# Reading the interface between a minibinder and a bacterial cupin

The target is a bacterial cupin type-1 domain-containing protein, possibly a single domain of it.

Target sequence: MKIDVLRPTCNLDTVRDGRGGIFTWVPPEPILEFNMLHLYPGKVRGLHYHPHFVEYLLFVEGSGVLITKDDAEDPNCKEEFIHVSRGVCTRTPAGVMHSVHAISSLTFIAMLTKPWDECDPPLVQVEPLPHTLERP

Its site lies mostly on strands, where nonpolar V65, I67 and F81 mix with G42, S63, G64, H83 and H101. Loops supply P41, L47, I103 and the acidic E79 and E127.

The binder is a 68-residue helical miniprotein.

Starting sequence: SEKIKELLKLFKEFLKENPEFKENAEEIFKDSTEKEQLRYIRVYAEYMKREGQNSELIKEFLEFFKEN

In silico complex, binder last:
Amino acid sequence: MKIDVLRPTCNLDTVRDGRGGIFTWVPPEPILEFNMLHLYPGKVRGLHYHPHFVEYLLFVEGSGVLITKDDAEDPNCKEEFIHVSRGVCTRTPAGVMHSVHAISSLTFIAMLTKPWDECDPPLVQVEPLPHTLERP
Amino acid sequence: SEKIKELLKLFKEFLKENPEFKENAEEIFKDSTEKEQLRYIRVYAEYMKREGQNSELIKEFLEFFKEN
Repeated sequence: MKIDVLRPTCNLDTVRDGRGGIFTWVPPEPILEFNMLHLYPGKVRGLHYHPHFVEYLLFVEGSGVLITKDDAEDPNCKEEFIHVSRGVCTRTPAGVMHSVHAISSLTFIAMLTKPWDECDPPLVQVEPLPHTLERP
Repeated sequence: SEKIKELLKLFKEFLKENPEFKENAEEIFKDSTEKEQLRYIRVYAEYMKREGQNSELIKEFLEFFKEN
């Protein structure tokens, strides 16, 4: 599976008074755009790949499944399933098919290594999505 | 196929008992293809299995996709 599930680094600050915690991810590459996305229960965003950038997803709240295919254009390539919920972080290489499927309301942050508007095309849709108006 | 129709009927009955997903699942099934409906059931079954809710019904869904 070409998608990486990233563990946070050690917390640099210890919770000493019950305030909570800090969870840190350190990407080895610059993040040049990020978005906050909300997906209603049962809805789908993706079924595509990005030919020109790497995408990090940080799941903030809710539960869902991230579906991936290492070779987006091979009909025999196996679909793989990643359970996503609060605190899951994934790294999707360029060219890797991915799709976010909400089980509950799902909030996540997408972080891109290149600005969307500088990439042509910004994505290649592998399967059509119903009711798609903008960024699938 | 008849087998797919039985699966879809079974999943709709399951949703009656899980109302937190019912409204959105019905909307998806209203305007989706058979392929999209099957993917939703597969995604839901895999999610429930990982959550440790591996009921007989969830096992039936997963077995369907293993064979088909």

Every structure and binding outcome here comes from computation, not experiment. Each trial makes substitutions in the parent, the best design so far, and is judged against it.

## Trial 1

Is the binder with N24Y, in helix 2, weaker or stronger?

Result: Neither; predicted binding is about the same. The starting design has no reliable placement on the target, so its contacts are uncertain. The tyrosine rests against target I103 without evident benefit, and the parent stays.

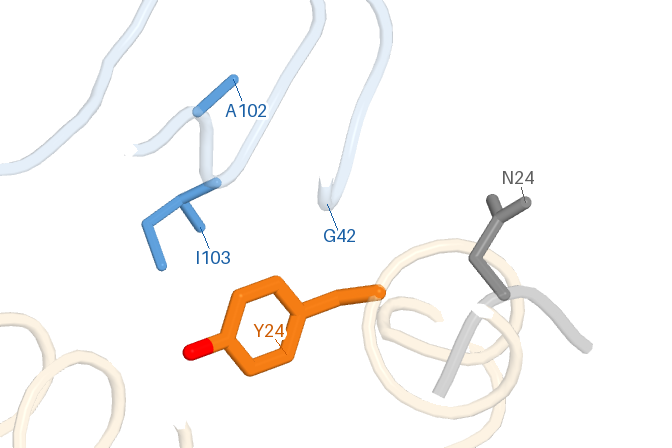
N24Y near target G42, A102 and I103, with the old binder laid onto the new pose (old side chain gray, new orange, target residues blue). In every panel, a dashed line is a polar contact in that particular model; the text counts only contacts that most of the models share.

## Trial 2

Is Y40I+E46V, in helix 3, worth making?

Result: Probably, yes. A large gain in binding is predicted, and this becomes the parent. Binder V46 sits against target V65 and H83, while binder I40 makes no consistent target contact. Valine plausibly suits this partly nonpolar surface better than charged glutamate, but neither substitution is tested alone.

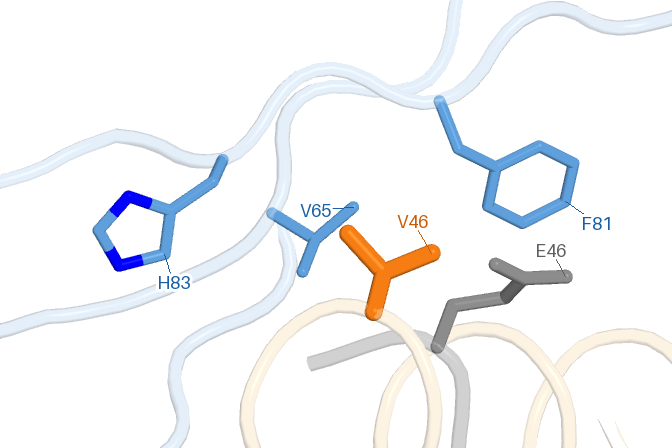
E46V with target V65, F81 and H83.

## Trial 3

Which label fits N24Q: beneficial, detrimental or neutral?

Result: Detrimental, with a large predicted loss. Binder N24 hydrogen-bonds to the backbone of target P41 and touches G42. Glutamine, one carbon longer, touches P41 and bonds to the target's I103 backbone instead. Other contacts shift, and binder E27 loses its backbone hydrogen bond to target H131, so the cost may be spread across the interface.

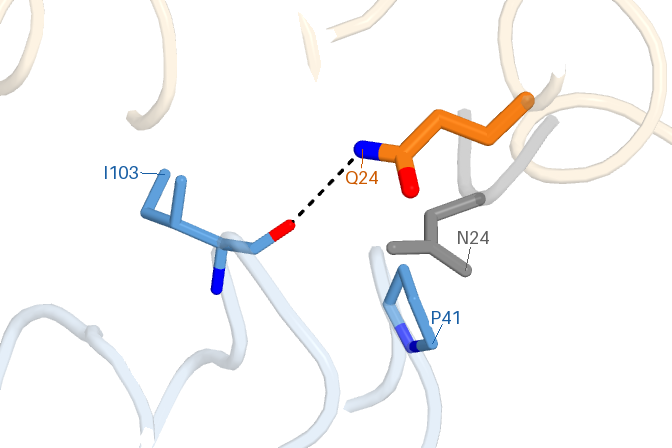
N24Q beside target P41 and I103, with the old binder overlaid on the new pose.

## Trial 4

Does Y47H, in helix 3, weaken or strengthen binding?

Result: Predicted binding is much weaker. The tyrosine lies against target S63 and I103, whereas the histidine meets I67, F81 and H101. The whole binder docks differently, so this says little about histidine in the original setting.

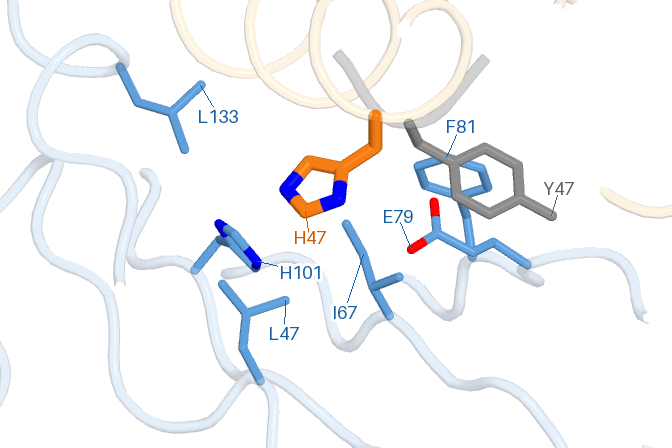
Y47H near target I67, F81 and H101, with the old binder overlaid on the new pose.

## Trial 5

Would N24W+V43L, spanning helices 2 and 3, pay off?

Result: Probably not; binding is predicted to fall sharply. Tryptophan touches target G42 and L133 but gives up the hydrogen bond to P41. Leucine keeps valine's target partners, V65, F81 and H101, yet binder V46 loses target V65. The added bulk may disturb the fit, though either substitution could be responsible.

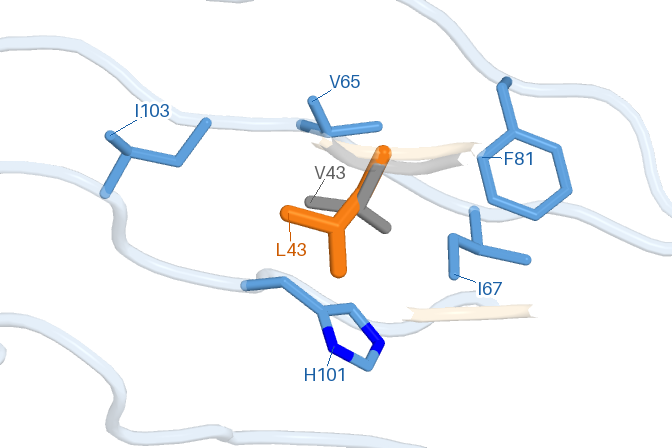
V43L among target V65, F81 and H101.

## Trial 6

Is I28T+R42L, in helices 2 and 3, beneficial, detrimental or neutral?

Result: Strongly detrimental, by prediction. Binder position 28 only grazes target G42 and H131 either way, and leucine, like arginine, leans on target F81. Elsewhere, binder V46 trades target H83 for F81, and binder E51 loses its hydrogen bond to target S63. Contacts at the substituted positions do not explain the loss.

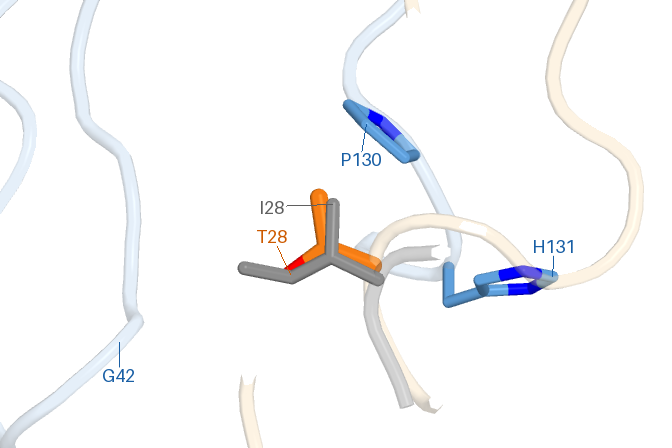
I28T near target G42, P130 and H131.

## Trial 7

Weaker or stronger: the binder with R50G, in helix 3?

Result: Stronger in the model, and this becomes the parent. Arginine rests on target H83, which glycine hardly reaches. However, binder V43, V46 and Y47 gain contact with target I103, F81 and G64, respectively. Glycine usually destabilizes helices, but removing a long side chain may let this one settle closer.

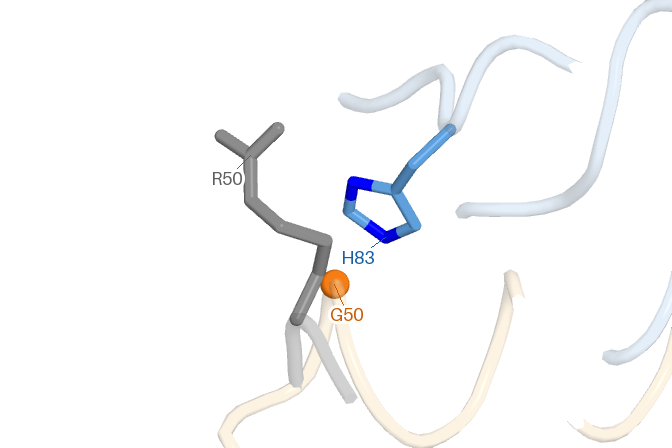
R50G beside target H83.

## Trial 8

Is there a case for K30N+V43F, in a loop and helix 3?

Result: Probably not; a large drop in binding is expected. Neither residue at loop position 30 steadily touches the target. Binder V43 nestles among target V65, I67, F81, H101 and I103, while phenylalanine loses I67 and F81. The ring may be too large here, although an effect of K30N cannot be excluded.

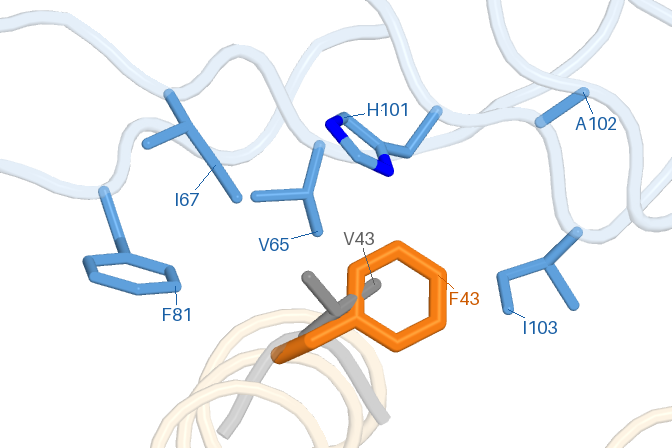
V43F among target V65, I67, F81, H101 and I103.

## Trial 9

How would you label R42K+E51G, in helix 3: beneficial, detrimental or neutral?

Result: Detrimental, with far weaker predicted binding. Lysine preserves the positive charge and the contact with target F81. Glycine removes glutamate's hydrogen bonds to target S63 and H83 and, next to binder G50, may loosen the helix. The two effects cannot be separated.

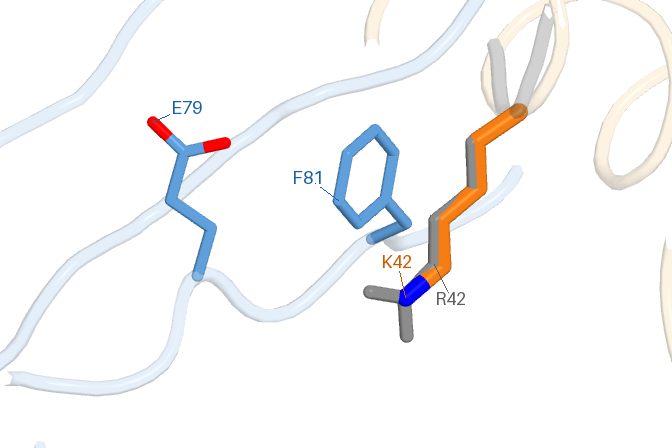
R42K with target E79 and F81.

## Trial 10

Does R42I leave the binder weaker or stronger?

Result: Weaker, the model predicts. Both side chains touch target F81, and binder F65 now reaches it too, so the contacts offer no clear cause. Arginine's flexibility, or its charge near target E79, may suit this position better than a branched hydrocarbon does.

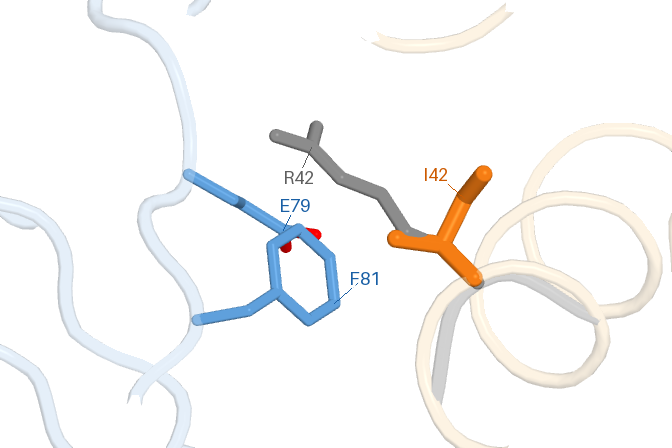
R42I with target E79 and F81.

## Trial 11

Is N24Q worthwhile now that the parent carries R50G?

Result: Not for binding; no change is expected, and the parent stays. The hydrogen bond again moves from the target's P41 backbone to that of I103, but this time contact with G42 survives. The contrast with trial 3 suggests that a substitution's cost depends on the surrounding design.

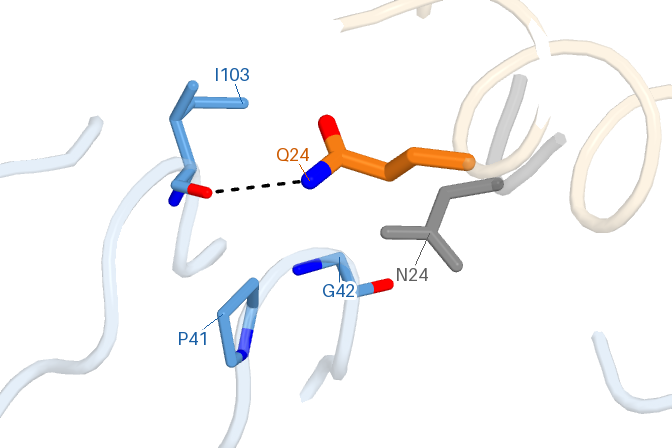
N24Q with target P41, G42 and I103.

## Trial 12

Beneficial, detrimental or neutral: E27N+Y47Q, in helices 2 and 3?

Result: Detrimental; predicted binding falls. Binder position 27 loses its backbone hydrogen bond to target H131 and most of that contact. Binder Q47 keeps touching target I103 and adds hydrogen bonds to S63 and the G64 backbone, but binder N24 and E51 lose theirs to target P41 and S63. The new bonds apparently do not repay the losses.

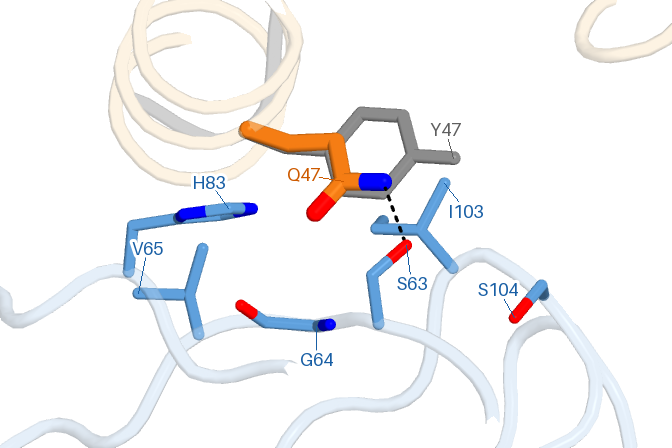
Y47Q near target S63, G64 and I103.

## Trial 13

Is binding weaker or stronger with K35M, early in helix 3?

Result: Neither, as computed, so the parent stays. Lysine forms a salt bridge with target E127, whereas methionine finds no lasting partner. The bridge seems to contribute little, as is common when water competes for charged groups.

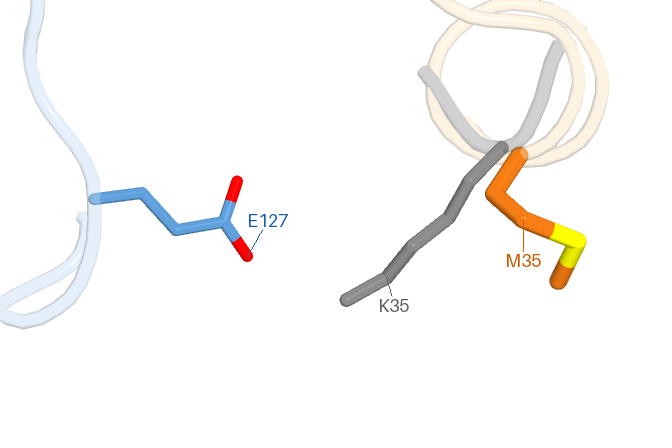
K35M beside target E127.

## Trial 14

Would you make I28Q+Y47H?

Result: Probably, yes. A gain in binding is predicted, and both substitutions enter the parent. Binder I28 touches target H131 and bonds to it through the backbone, while glutamine hydrogen-bonds to the target's G42 backbone instead. Histidine retains tyrosine's contact with target I103 but loses S63 and G64. Unlike in trial 4, Y47H now has R50G and I28Q alongside it. The new hydrogen bond may help, but neither substitution can take the credit alone.

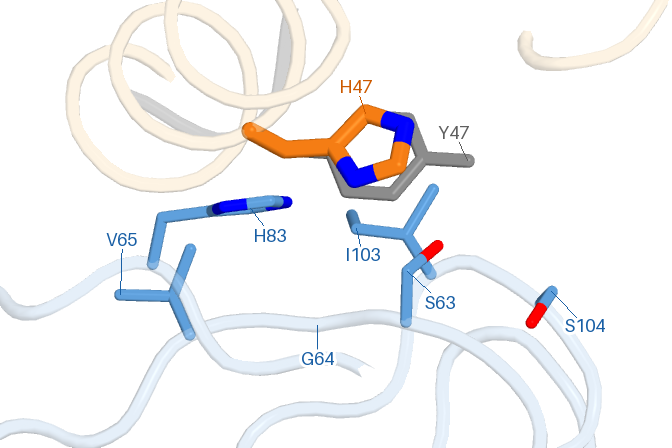
Y47H near target S63, G64 and I103.

## Trial 15

Does R39N, in helix 3, count as beneficial, detrimental or neutral?

Result: Detrimental to modelled binding. Arginine lies along target I67 and F81 and forms salt bridges with E79 and E127. Asparagine keeps F81 and hydrogen-bonds to E79, but loses I67 and the bridges. Reach and positive charge probably both matter between these acidic loop residues.

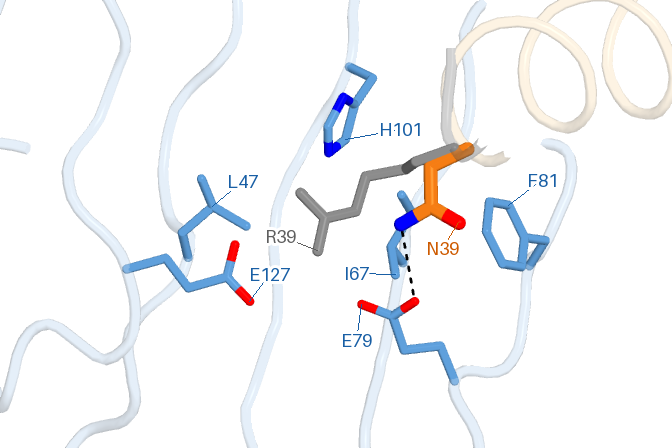
R39N among target I67, E79, F81 and E127.

## Trial 16

Is the binder with R39Y+Y44L, in helix 3, weaker or stronger?

Result: Far weaker, by prediction. Binder Y39 touches target I67, F81 and H101 and hydrogen-bonds to E79, but cannot form salt bridges. Binder L44 scarcely reaches target I103, where the old tyrosine rested, and binder N24 and Q28 lose target G42. Lost charge and looser packing may both contribute.

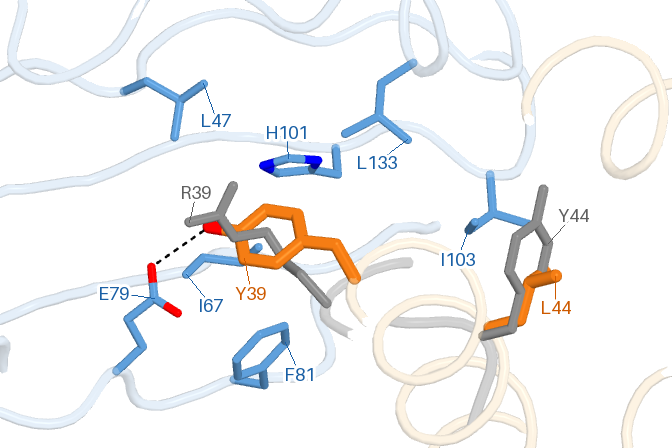
R39Y+Y44L with target I67, E79, F81, H101 and I103.

## Trial 17

Is R42F+V43N worth adopting?

Result: Probably not; predicted binding drops steeply. Phenylalanine maintains arginine's contact with target F81. Asparagine keeps target V65 and F81 and hydrogen-bonds to H101, but loses I103. Burying a polar amide in this largely nonpolar patch is plausibly costly, though R42F may share the blame.

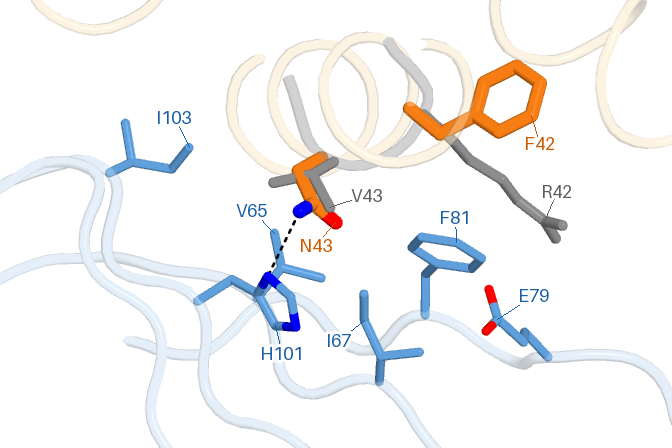
R42F+V43N with target V65, F81, H101 and I103.

## Trial 18

Which describes F21N+R42A, in helices 2 and 3: beneficial, detrimental or neutral?

Result: Detrimental, with a large computed loss. Binder F21 lies against target I103, while asparagine bonds to that residue's backbone and touches target P41. Alanine still meets target F81, but binder V43 loses target I103. Despite new contacts elsewhere, giving up the aromatic ring, the arginine or both appears costly.

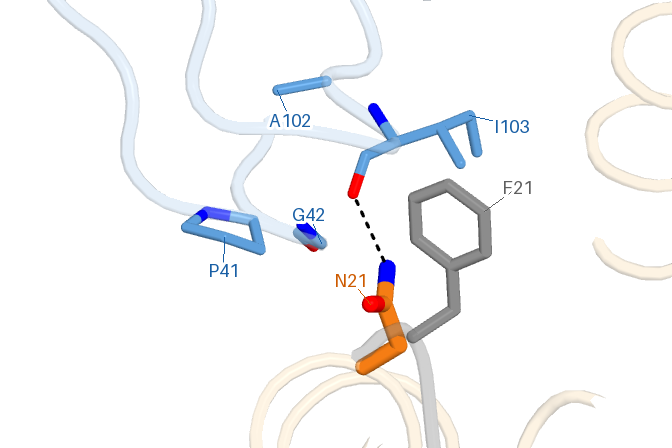
F21N near target P41 and I103, with the old binder overlaid on the new pose.

## What does this target want from a binder?

The best design comes from trial 14 and carries I28Q+Y40I+E46V+Y47H+R50G. It is predicted to bind far better than the start, with a confidently modelled interface.

Final sequence: SEKIKELLKLFKEFLKENPEFKENAEEQFKDSTEKEQLRIIRVYAVHMKGEGQNSELIKEFLEFFKEN

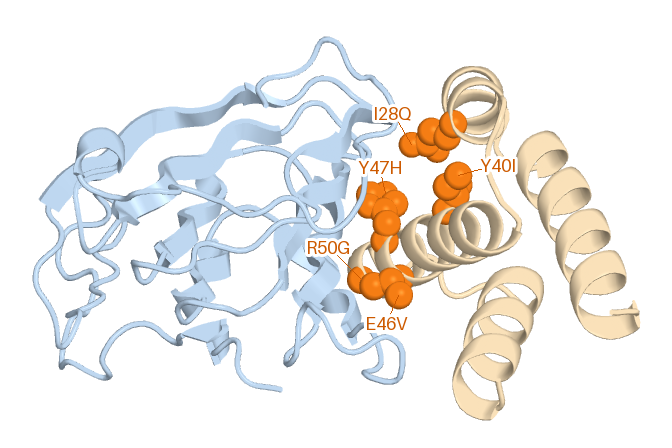
The final complex, with the target pale blue, the binder pale orange and side chains that differ from the start as orange spheres.

The predictions favor a helix that lays compact nonpolar side chains against the target's strands. Binder V43 meets target V65, F81, H101 and I103, while binder V46 meets target V65, F81 and H83. Nearby, at binder position 50, glycine is preferred to arginine.

Toward the acidic loop residues, the predictions favor long, positive side chains. Binder R39 combines nonpolar contact with salt bridges to target E79 and E127. Every design replacing binder R42 fares worse despite still touching target F81, although only R42I isolates that position. The salt bridge from binder K35 appears dispensable.

Around this center, the rings of binder F21, Y44 and H47 cover target I103. Polar side chains complete the interface: binder N24 touches target G42, binder Q28 bonds to that glycine's backbone, and binder E51 bonds to target H83.

The predictions discourage shortening and neutralizing binder R39 and show no gain from enlarging N24. On the weaker evidence of paired substitutions, they also discourage bulky or polar residues at binder position 43, removing the rings at 21 and 44, and glycine at 51. They do not reliably reward an added hydrogen bond, so each substitution needs judging within the design that carries it.